# Reading a minibinder interface on the ascorbate EIIA protein

A tyrosine in a loop near the target's C-terminus offers a binder both a broad aromatic face and a hydroxyl group. It belongs to the EIIA component of the ascorbate-specific phosphotransferase system from Lactobacillales, and it formed part of the site covered by a helical, 93-residue minibinder.

Target sequence: MIKELLSLDNIQLGVDVDNWKEAIEVAAQPLLEKGVITRDYVNAMVESVIKFGAYIVIGPGLALAHARPEDGANELGLSITTLKTPVNFGSVDNDPVKIIFCLAAVDSHSHLDVMQAIVRLLYKPGRIEELSKSETKEELVSKLFNEE

Starting binder: MSDEEKLALLLYLVLALIDTQTRKAIDEGGDPEDVEKITREAFKLFAKAEKAKDNGDPNFDKILNEAMDKLEEFAGDNKLFKYYLNRVRKEVQ

In silico complex, binder last:
Amino acid sequence: MIKELLSLDNIQLGVDVDNWKEAIEVAAQPLLEKGVITRDYVNAMVESVIKFGAYIVIGPGLALAHARPEDGANELGLSITTLKTPVNFGSVDNDPVKIIFCLAAVDSHSHLDVMQAIVRLLYKPGRIEELSKSETKEELVSKLFNEE
Amino acid sequence: MSDEEKLALLLYLVLALIDTQTRKAIDEGGDPEDVEKITREAFKLFAKAEKAKDNGDPNFDKILNEAMDKLEEFAGDNKLFKYYLNRVRKEVQ
């Protein structure tokens, strides 16, 4: 299910950004360019972090950028962005962030289904560090979905 | 199911709770401080379960179930969160 959402052109490796707002903007870009999400959706993600804090930083080095479907998600979508230089979002325990998953879902059930699947794939010791070191998009996908 | 996988599902529920409470606060004009308080309490529940797993505590399943019960209390009558909570409960049995 999640593997099918993730086309290689939605994966961005070694991206340089100066701060967490730029990190969200860059992570959203593949979905924005395809019309999966709107500019309002991107703005909603940023505003939620400003208002409610860095709750989207869900593990050491990992952010899951998302907003509500009604904020501007047109399709189910996923992007993955690794950062060349990690950035701080303001999370006491999980900063700095190295990898950002950007999630769009058209309803709340799909949103929570995808979030569950992502957390289950990523909640293992050393996982985020391993993924962040991927040199090709194919390597990242292989690591993410099959730890054989 | 391993205790590590059960703990991953508890982390998921904590995040789902925060997400649904944040959405509710946005929709209804709620106070961000109330969401922050629930967030802190939810992560305390996760930390307790994580410590129990790390220590090999024979009461891990009890601690896990108590955490899920508390998350349900925080969610009130939120149907979406309860749906996912009940799915996780069935998986960890």

Binder helix 1 ran across the site, from that tyrosine, Tyr123, past the target helix bearing Leu112 and Met115, to target Phe52 and Arg68. Binder helices 2 and 4 added further contacts.

Each mutant was made from the parent sequence, meaning the best binder up to that point. All structures and effects on binding described here came from computation rather than experiment.

## 1. Positions 15 and 23

The first mutant changed leucine 15 to valine and arginine 23 to lysine, both in helix 1. Leu15 had rested against target Ile58 and Met115, while Arg23 touched target Arg68 and hydrogen-bonded to Ser108.

The ranking hardly moved, and the parent sequence stayed. Valine reached the same hydrophobic partners, and lysine traded the Ser108 bond for a salt bridge with target Glu70, perhaps an even exchange.

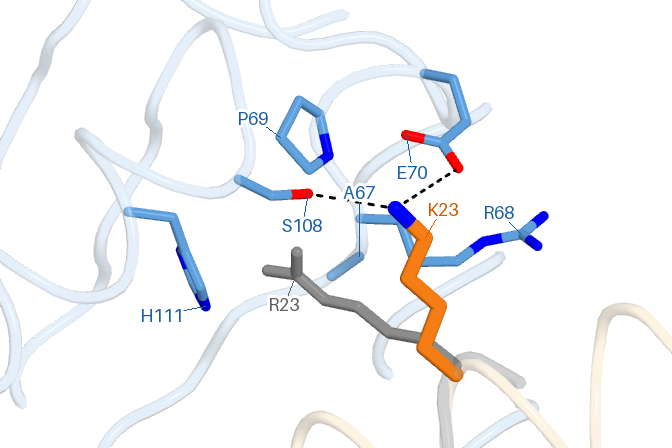
Arginine 23 to lysine, with the old side chain gray, the new one orange, and target residues including Arg68, Glu70 and Ser108 blue. In every panel, a dashed line is a polar contact in that particular model; some don't hold up in repeat predictions, and the text doesn't count them.

## 2. Positions 12 and 50

Tyrosine 12 to arginine in helix 1 came with glutamate 50 to leucine in helix 2. Tyr12 had lain against target Met115, Gln116 and Val119 and hydrogen-bonded to the Leu112 backbone. Glu50 only grazed target Tyr123.

The pair was predicted to impair binding and was dropped. The mutant could not be placed reliably, possibly because a charge at position 12 suited its largely hydrophobic surroundings poorly.

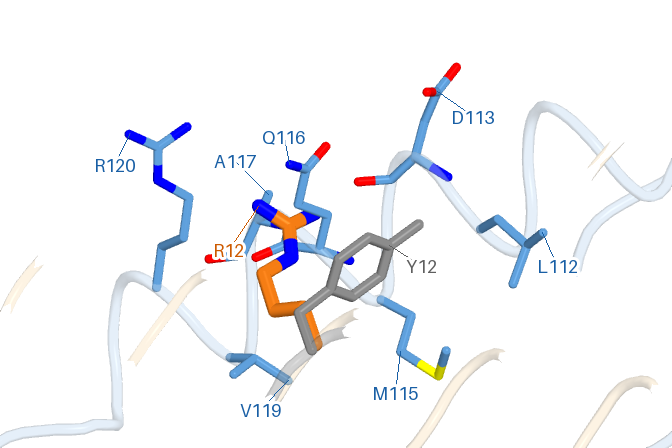
Tyrosine 12 to arginine, overlaid on the parent's pose, near target Leu112, Met115, Gln116 and Val119.

## 3. Position 25

Changing alanine 25 to leucine enlarged a helix 1 side chain that touched target Phe52.

By the model, this mutant was less likely to bind, and it was set aside. No dependable bound structure emerged, but leucine may have been too long for the space beside the ring.

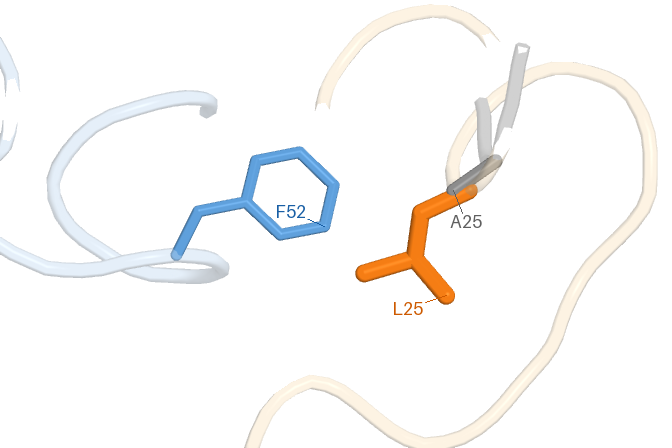
Alanine 25 to leucine beside target Phe52.

## 4. Positions 18 and 19

Neighbors in helix 1 changed together: isoleucine 18 to tyrosine and aspartate 19 to asparagine. Ile18 had leaned on target Tyr55, and Asp19 hydrogen-bonded to target His66 and His111.

The mutant ranked worse and was discarded. Its placement was uncertain. Crowding at Tyr55 or the loss of a carboxylate suited to the histidines could each have been responsible.

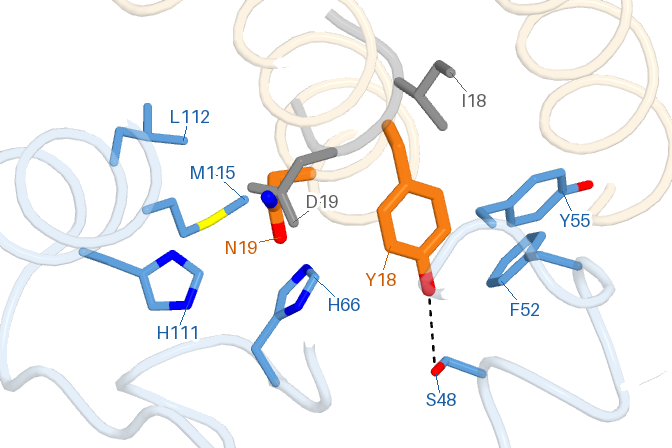
Isoleucine 18 to tyrosine and aspartate 19 to asparagine, with target Tyr55, His66 and His111.

## 5. Position 16

Alanine 16 to phenylalanine put a ring on helix 1 where a methyl group had just brushed target Leu112 and Met115.

Predicted binding was essentially unchanged, so the parent sequence remained. The ring settled against Leu112, but binder Leu80 lost touch with target Ser108 and His109, and binder Tyr84 packed less closely with Asp113. These shifts may have cancelled out.

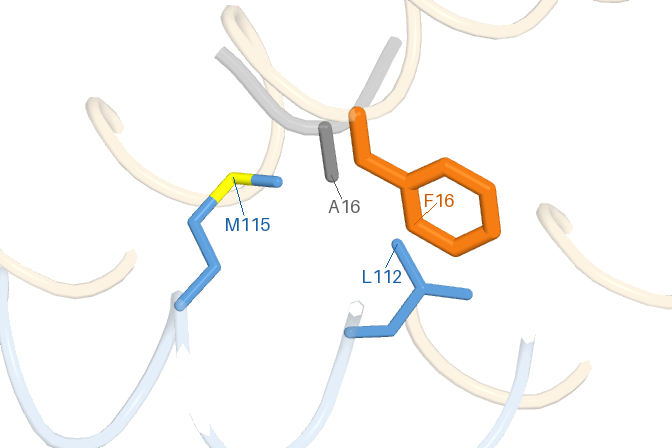
Alanine 16 to phenylalanine next to target Leu112 and Met115.

## 6. Position 12

Tyrosine 12 to phenylalanine removed a hydroxyl from helix 1. The tyrosine had bonded to the backbone of target Leu112, with its ring against Met115, Gln116 and Val119.

The predicted gain was large, and this became the parent sequence. Phe12 nestled among target Leu112, Met115 and Gln116. A hydroxyl must shed water to enter an interface, and here its hydrogen bond probably did not repay that cost.

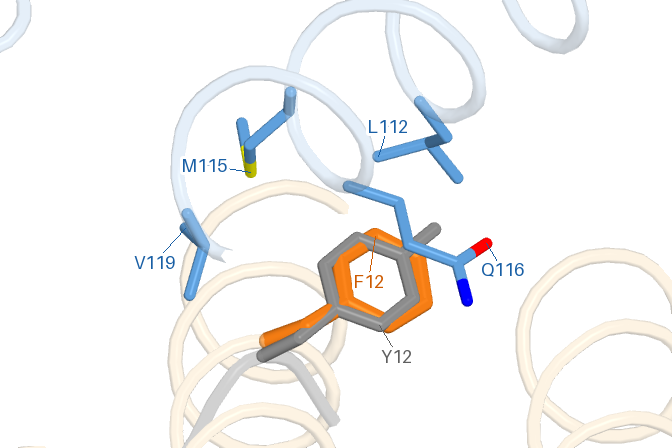
Tyrosine 12 to phenylalanine among target Leu112, Met115, Gln116 and Val119.

## 7. Positions 19 and 84

This mutant combined aspartate 19 to glutamine in helix 1 with tyrosine 84 to methionine in helix 4. Asp19 had bonded to target His66 and His111. Tyr84 lay across target His109, Leu112 and Asp113, hydrogen-bonding to Asp113 and the His109 backbone.

It was predicted to bind far worse and was not kept. No trustworthy arrangement was found. Both substitutions altered hydrogen-bonding groups, so either could have done the damage.

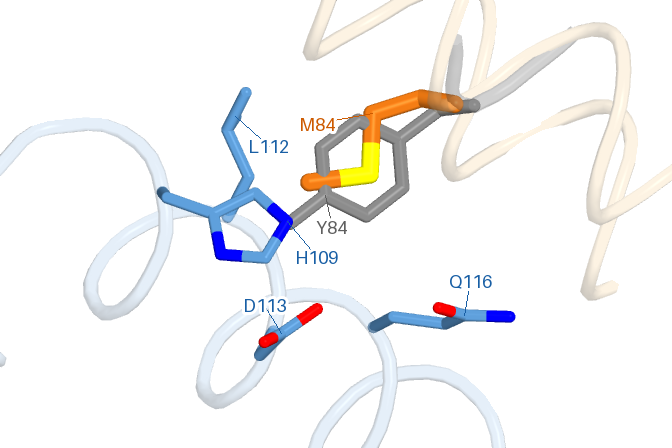
Tyrosine 84 to methionine, with target His109, Leu112 and Asp113.

## 8. Positions 8 and 84

Alanine 8 to phenylalanine accompanied tyrosine 84 to arginine. Ala8, in helix 1, had touched target Tyr123, while Tyr84 linked helix 4 to target His109, Leu112 and Asp113.

A large predicted loss ruled the pair out. Phe8 reached target Arg120 and Tyr123, and Arg84 kept the His109 backbone bond while forming a salt bridge with Asp113. However, binder Arg87 lost its own bridge to Asp113, and Phe12 left target Met115. The new contacts may have displaced more useful ones.

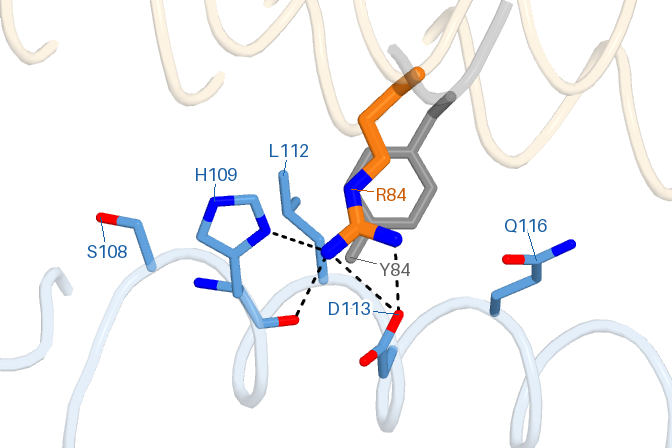
Tyrosine 84 to arginine near target His109, Leu112 and Asp113.

## 9. Positions 23 and 27

In helix 1, arginine 23 to tryptophan was paired with aspartate 27 to leucine. In this parent, Arg23 had contacted target Arg68, Glu70 and Ser108. Asp27 formed a salt bridge with Arg68, close to the like-charged Glu70.

The mutant ranked worse and went no further. Trp23 met target Ser48, Ala67 and Arg68 and hydrogen-bonded to Tyr55, but Leu27 scarcely reached Arg68. The missing salt bridge was a plausible cause.

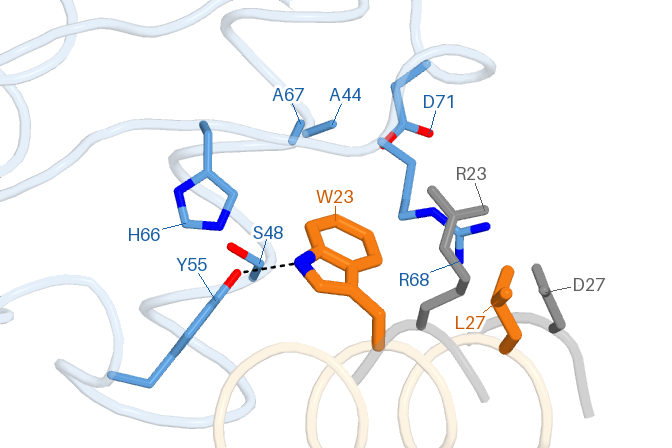
Arginine 23 to tryptophan and aspartate 27 to leucine, with target Ser48, Tyr55, Ala67 and Arg68.

## 10. Positions 4 and 15

Next came glutamate 4 to methionine and leucine 15 to alanine, both in helix 1. Glu4 had rested on target Tyr123 and Lys124, and Leu15 on target Ile58 and Met115.

Together they were predicted to improve binding, and both were carried forward. Met4 lay against target Tyr123 and Pro125, rings that likely suited it better than a carboxylate. Ala15 kept only Ile58, while binder Phe12 gained target Val119, hinting that the helix had resettled. Neither substitution was tested alone.

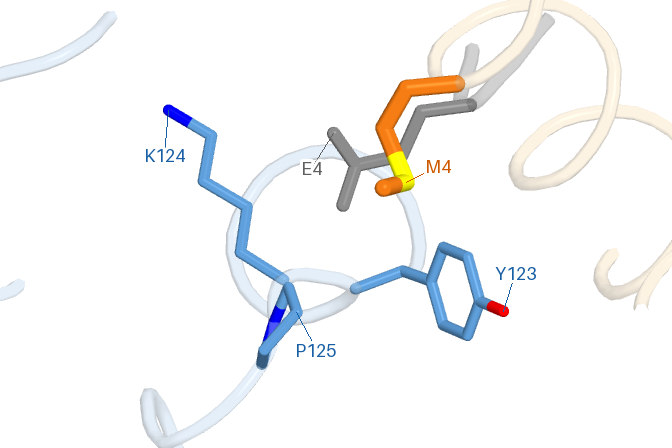
Glutamate 4 to methionine beside target Tyr123, Lys124 and Pro125.

## 11. Position 91

Glutamate 91 to histidine replaced a helix 4 residue that had formed a salt bridge with target Arg120.

The prediction stayed about level, and glutamate was retained. His91 found no lasting partner on the target, suggesting that this bridge contributed little, as is common for ion pairs exposed to water.

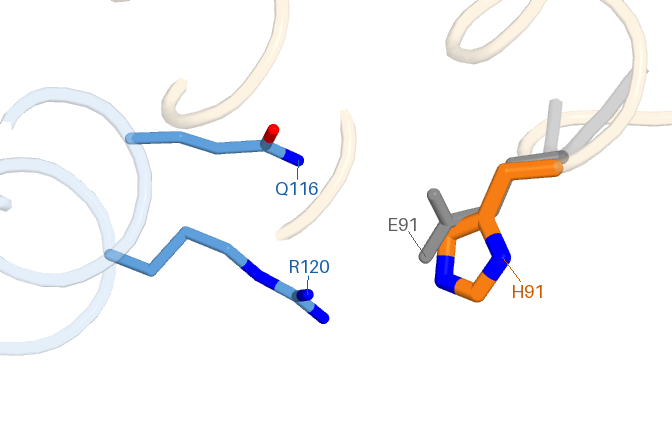
Glutamate 91 to histidine, with target Gln116 and Arg120.

## 12. Positions 23 and 47

Arginine 23 to tryptophan returned, now with alanine 47 to lysine in helix 2. Arg23 had touched target Arg68 and bonded to the Ala67 backbone, whereas Ala47 had no consistent target contact.

This mutant was more likely to bind, by the model, and became the parent sequence. Trp23 spread over target Arg68, Ser108 and His111, and Lys47 reached target Asp93. Binder Glu36 and Phe43 also gained target Phe52 and Ile58, respectively. Broader packing may have helped, this time with Asp27 intact, though the credit could not be divided.

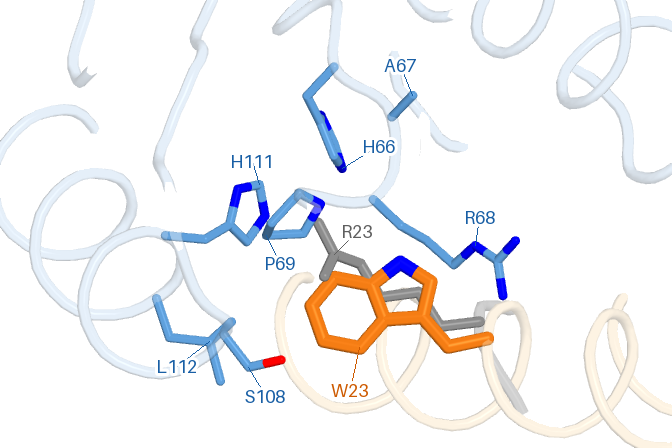
Arginine 23 to tryptophan among target Arg68, Ser108 and His111.

## 13. Position 12

Phenylalanine 12 to glutamine placed an amide where the helix 1 ring had touched target Leu112, Met115, Gln116 and Val119.

The mutant ranked far worse, so phenylalanine stayed. Gln12 hydrogen-bonded to Gln116 but gave up Leu112 and Met115, and binder Leu9 came away from target Gln116 and Arg120. Polar bonds apparently could not replace the ring's hydrophobic packing.

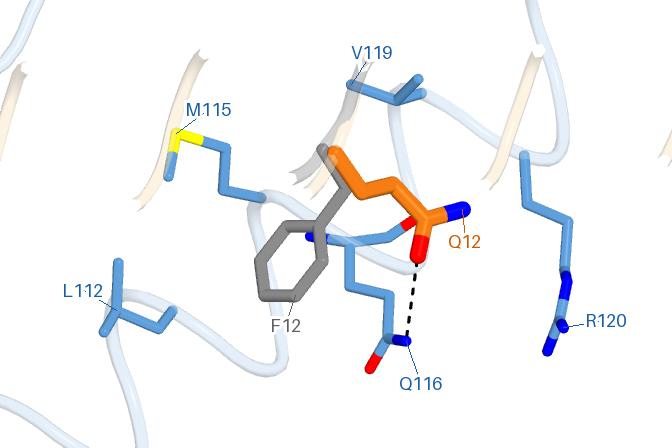
Phenylalanine 12 to glutamine, with target Leu112, Met115, Gln116 and Val119.

## 14. Positions 22 and 46

Threonine 22 to leucine in helix 1 was joined by phenylalanine 46 to methionine in helix 2. The old residues had met target Phe52 and Tyr123, respectively.

There was no clear predicted gain or loss, and neither was adopted. Both contacts survived and Leu22 added target Tyr55, perhaps offset by binder Phe12 losing target Val119 and binder Ala25 losing Phe52.

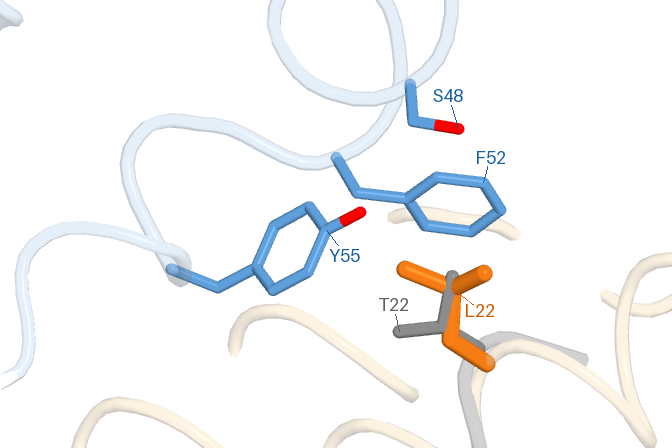
Threonine 22 to leucine near target Ser48, Phe52 and Tyr55.

## 15. Positions 25 and 36

Alanine 25 to valine in helix 1 and glutamate 36 to lysine in helix 2 both changed residues touching target Phe52.

The mutant ranked alongside the parent sequence, which was kept. Both new side chains still met the ring. Valine may have fitted where the longer leucine had not, and the contact at position 36 seemed indifferent to charge.

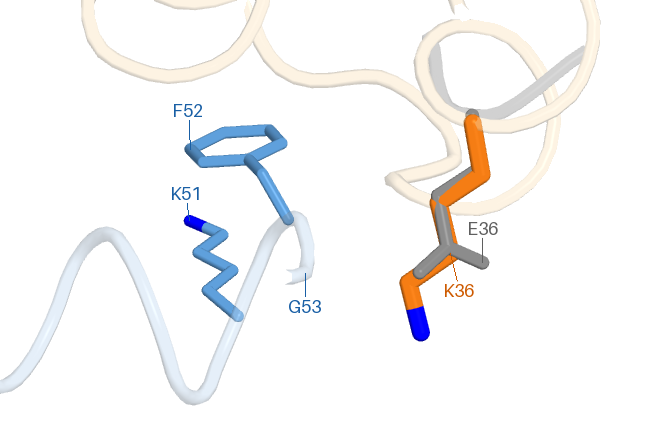
Glutamate 36 to lysine beside target Lys51, Phe52 and Gly53.

## 16. Position 27

Aspartate 27 to tryptophan exchanged the helix 1 salt-bridge partner of target Arg68 for an aromatic group.

Predicted binding fell sharply, and the substitution was rejected. Trp27 lay against Arg68, but binder Ile26 no longer did, and binder Trp23 lost target Ser108. Together with the earlier leucine mutant, this suggested that negative charge mattered here, with bulk perhaps adding to the cost.

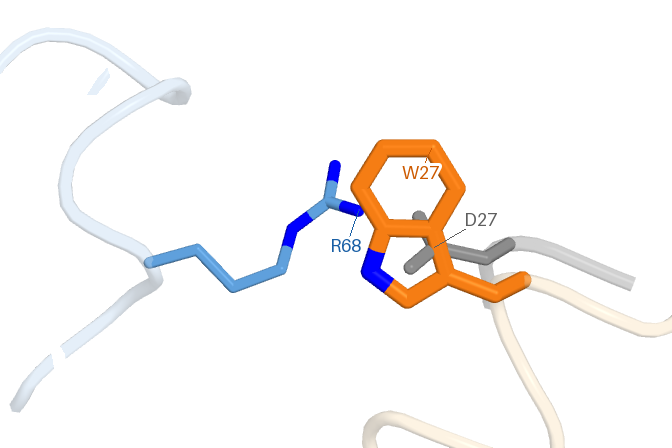
Aspartate 27 to tryptophan next to target Arg68.

## 17. Position 7

Leucine 7 to proline altered an early helix 1 residue that had rested on target Tyr123.

The model rated binding about equally likely, leaving the parent sequence in place. Pro7 still touched Tyr123, binder Glu50 joined it, and binder Glu5 paired with target Arg120. Proline usually disrupts helices, but may have been tolerated this near the start of one.

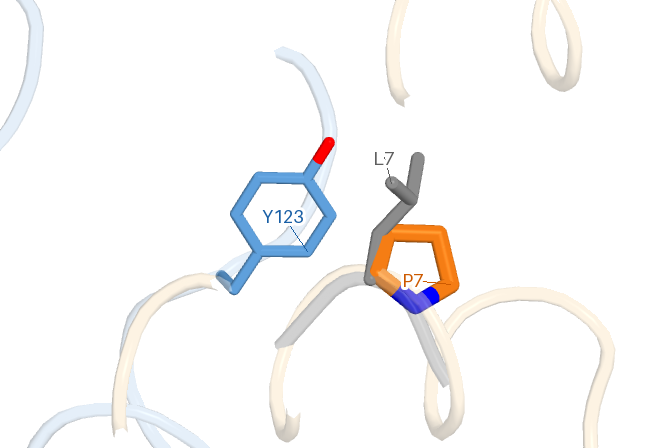
Leucine 7 to proline beside target Tyr123.

## 18. Positions 12 and 80

Phenylalanine 12 to isoleucine in helix 1 came with leucine 80 to alanine in helix 4. Phe12 had contacted target Leu112, Met115, Gln116 and Val119, and Leu80 had touched target His109 and Leu112.

The mutant was predicted to bind far worse and was dropped. Ile12 held only Gln116 and Val119, and Ala80 made no stable contact. Both had withdrawn from Leu112, a likely reason, although their separate effects were unknown.

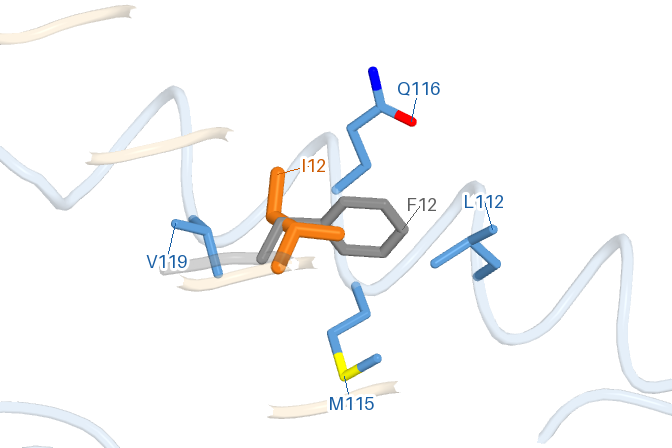
Phenylalanine 12 to isoleucine among target Leu112, Met115, Gln116 and Val119.

## What this target wants from a binder

The best design was mutant 12, which ranked far better than the start. It carried glutamate 4 to methionine, tyrosine 12 to phenylalanine, leucine 15 to alanine, arginine 23 to tryptophan and alanine 47 to lysine, and its interface was modelled with confidence.

Final binder: MSDMEKLALLLFLVAALIDTQTWKAIDEGGDPEDVEKITREAFKLFKKAEKAKDNGDPNFDKILNEAMDKLEEFAGDNKLFKYYLNRVRKEVQ

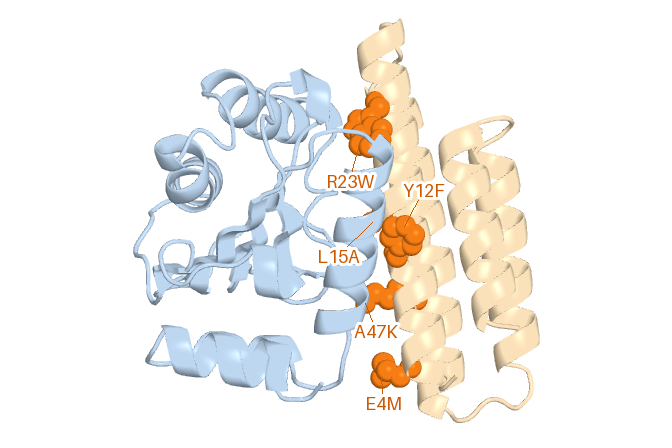
The final complex, with the target pale blue, the binder pale orange and side chains that differ from the start as orange spheres.

Above all, the predictions favored a nonpolar aromatic ring at binder position 12, facing target Leu112, Met115, Gln116 and Val119. They also favored keeping the polar anchors: Asp27 for target Arg68, Asp19 for target His66 and His111, and Tyr84 for target His109 and Asp113. The evidence for Asp19 and Tyr84 came only from double mutants.

Around these, the model preferred hydrophobic Met4 by target Tyr123 together with a small Ala15, and a broad Trp23 against target Arg68 together with Lys47 near target Asp93. Binder positions 7, 16, 22, 36, 46 and 91 tolerated the substitutions tried, without clear benefit.

The predictions argued against polar or charged groups at position 12, a side chain as large as leucine at position 25, and giving up the acid at position 27. They also disfavored the mutants in which position 12 pulled away from target Leu112 and Met115, even when new hydrogen bonds came in return.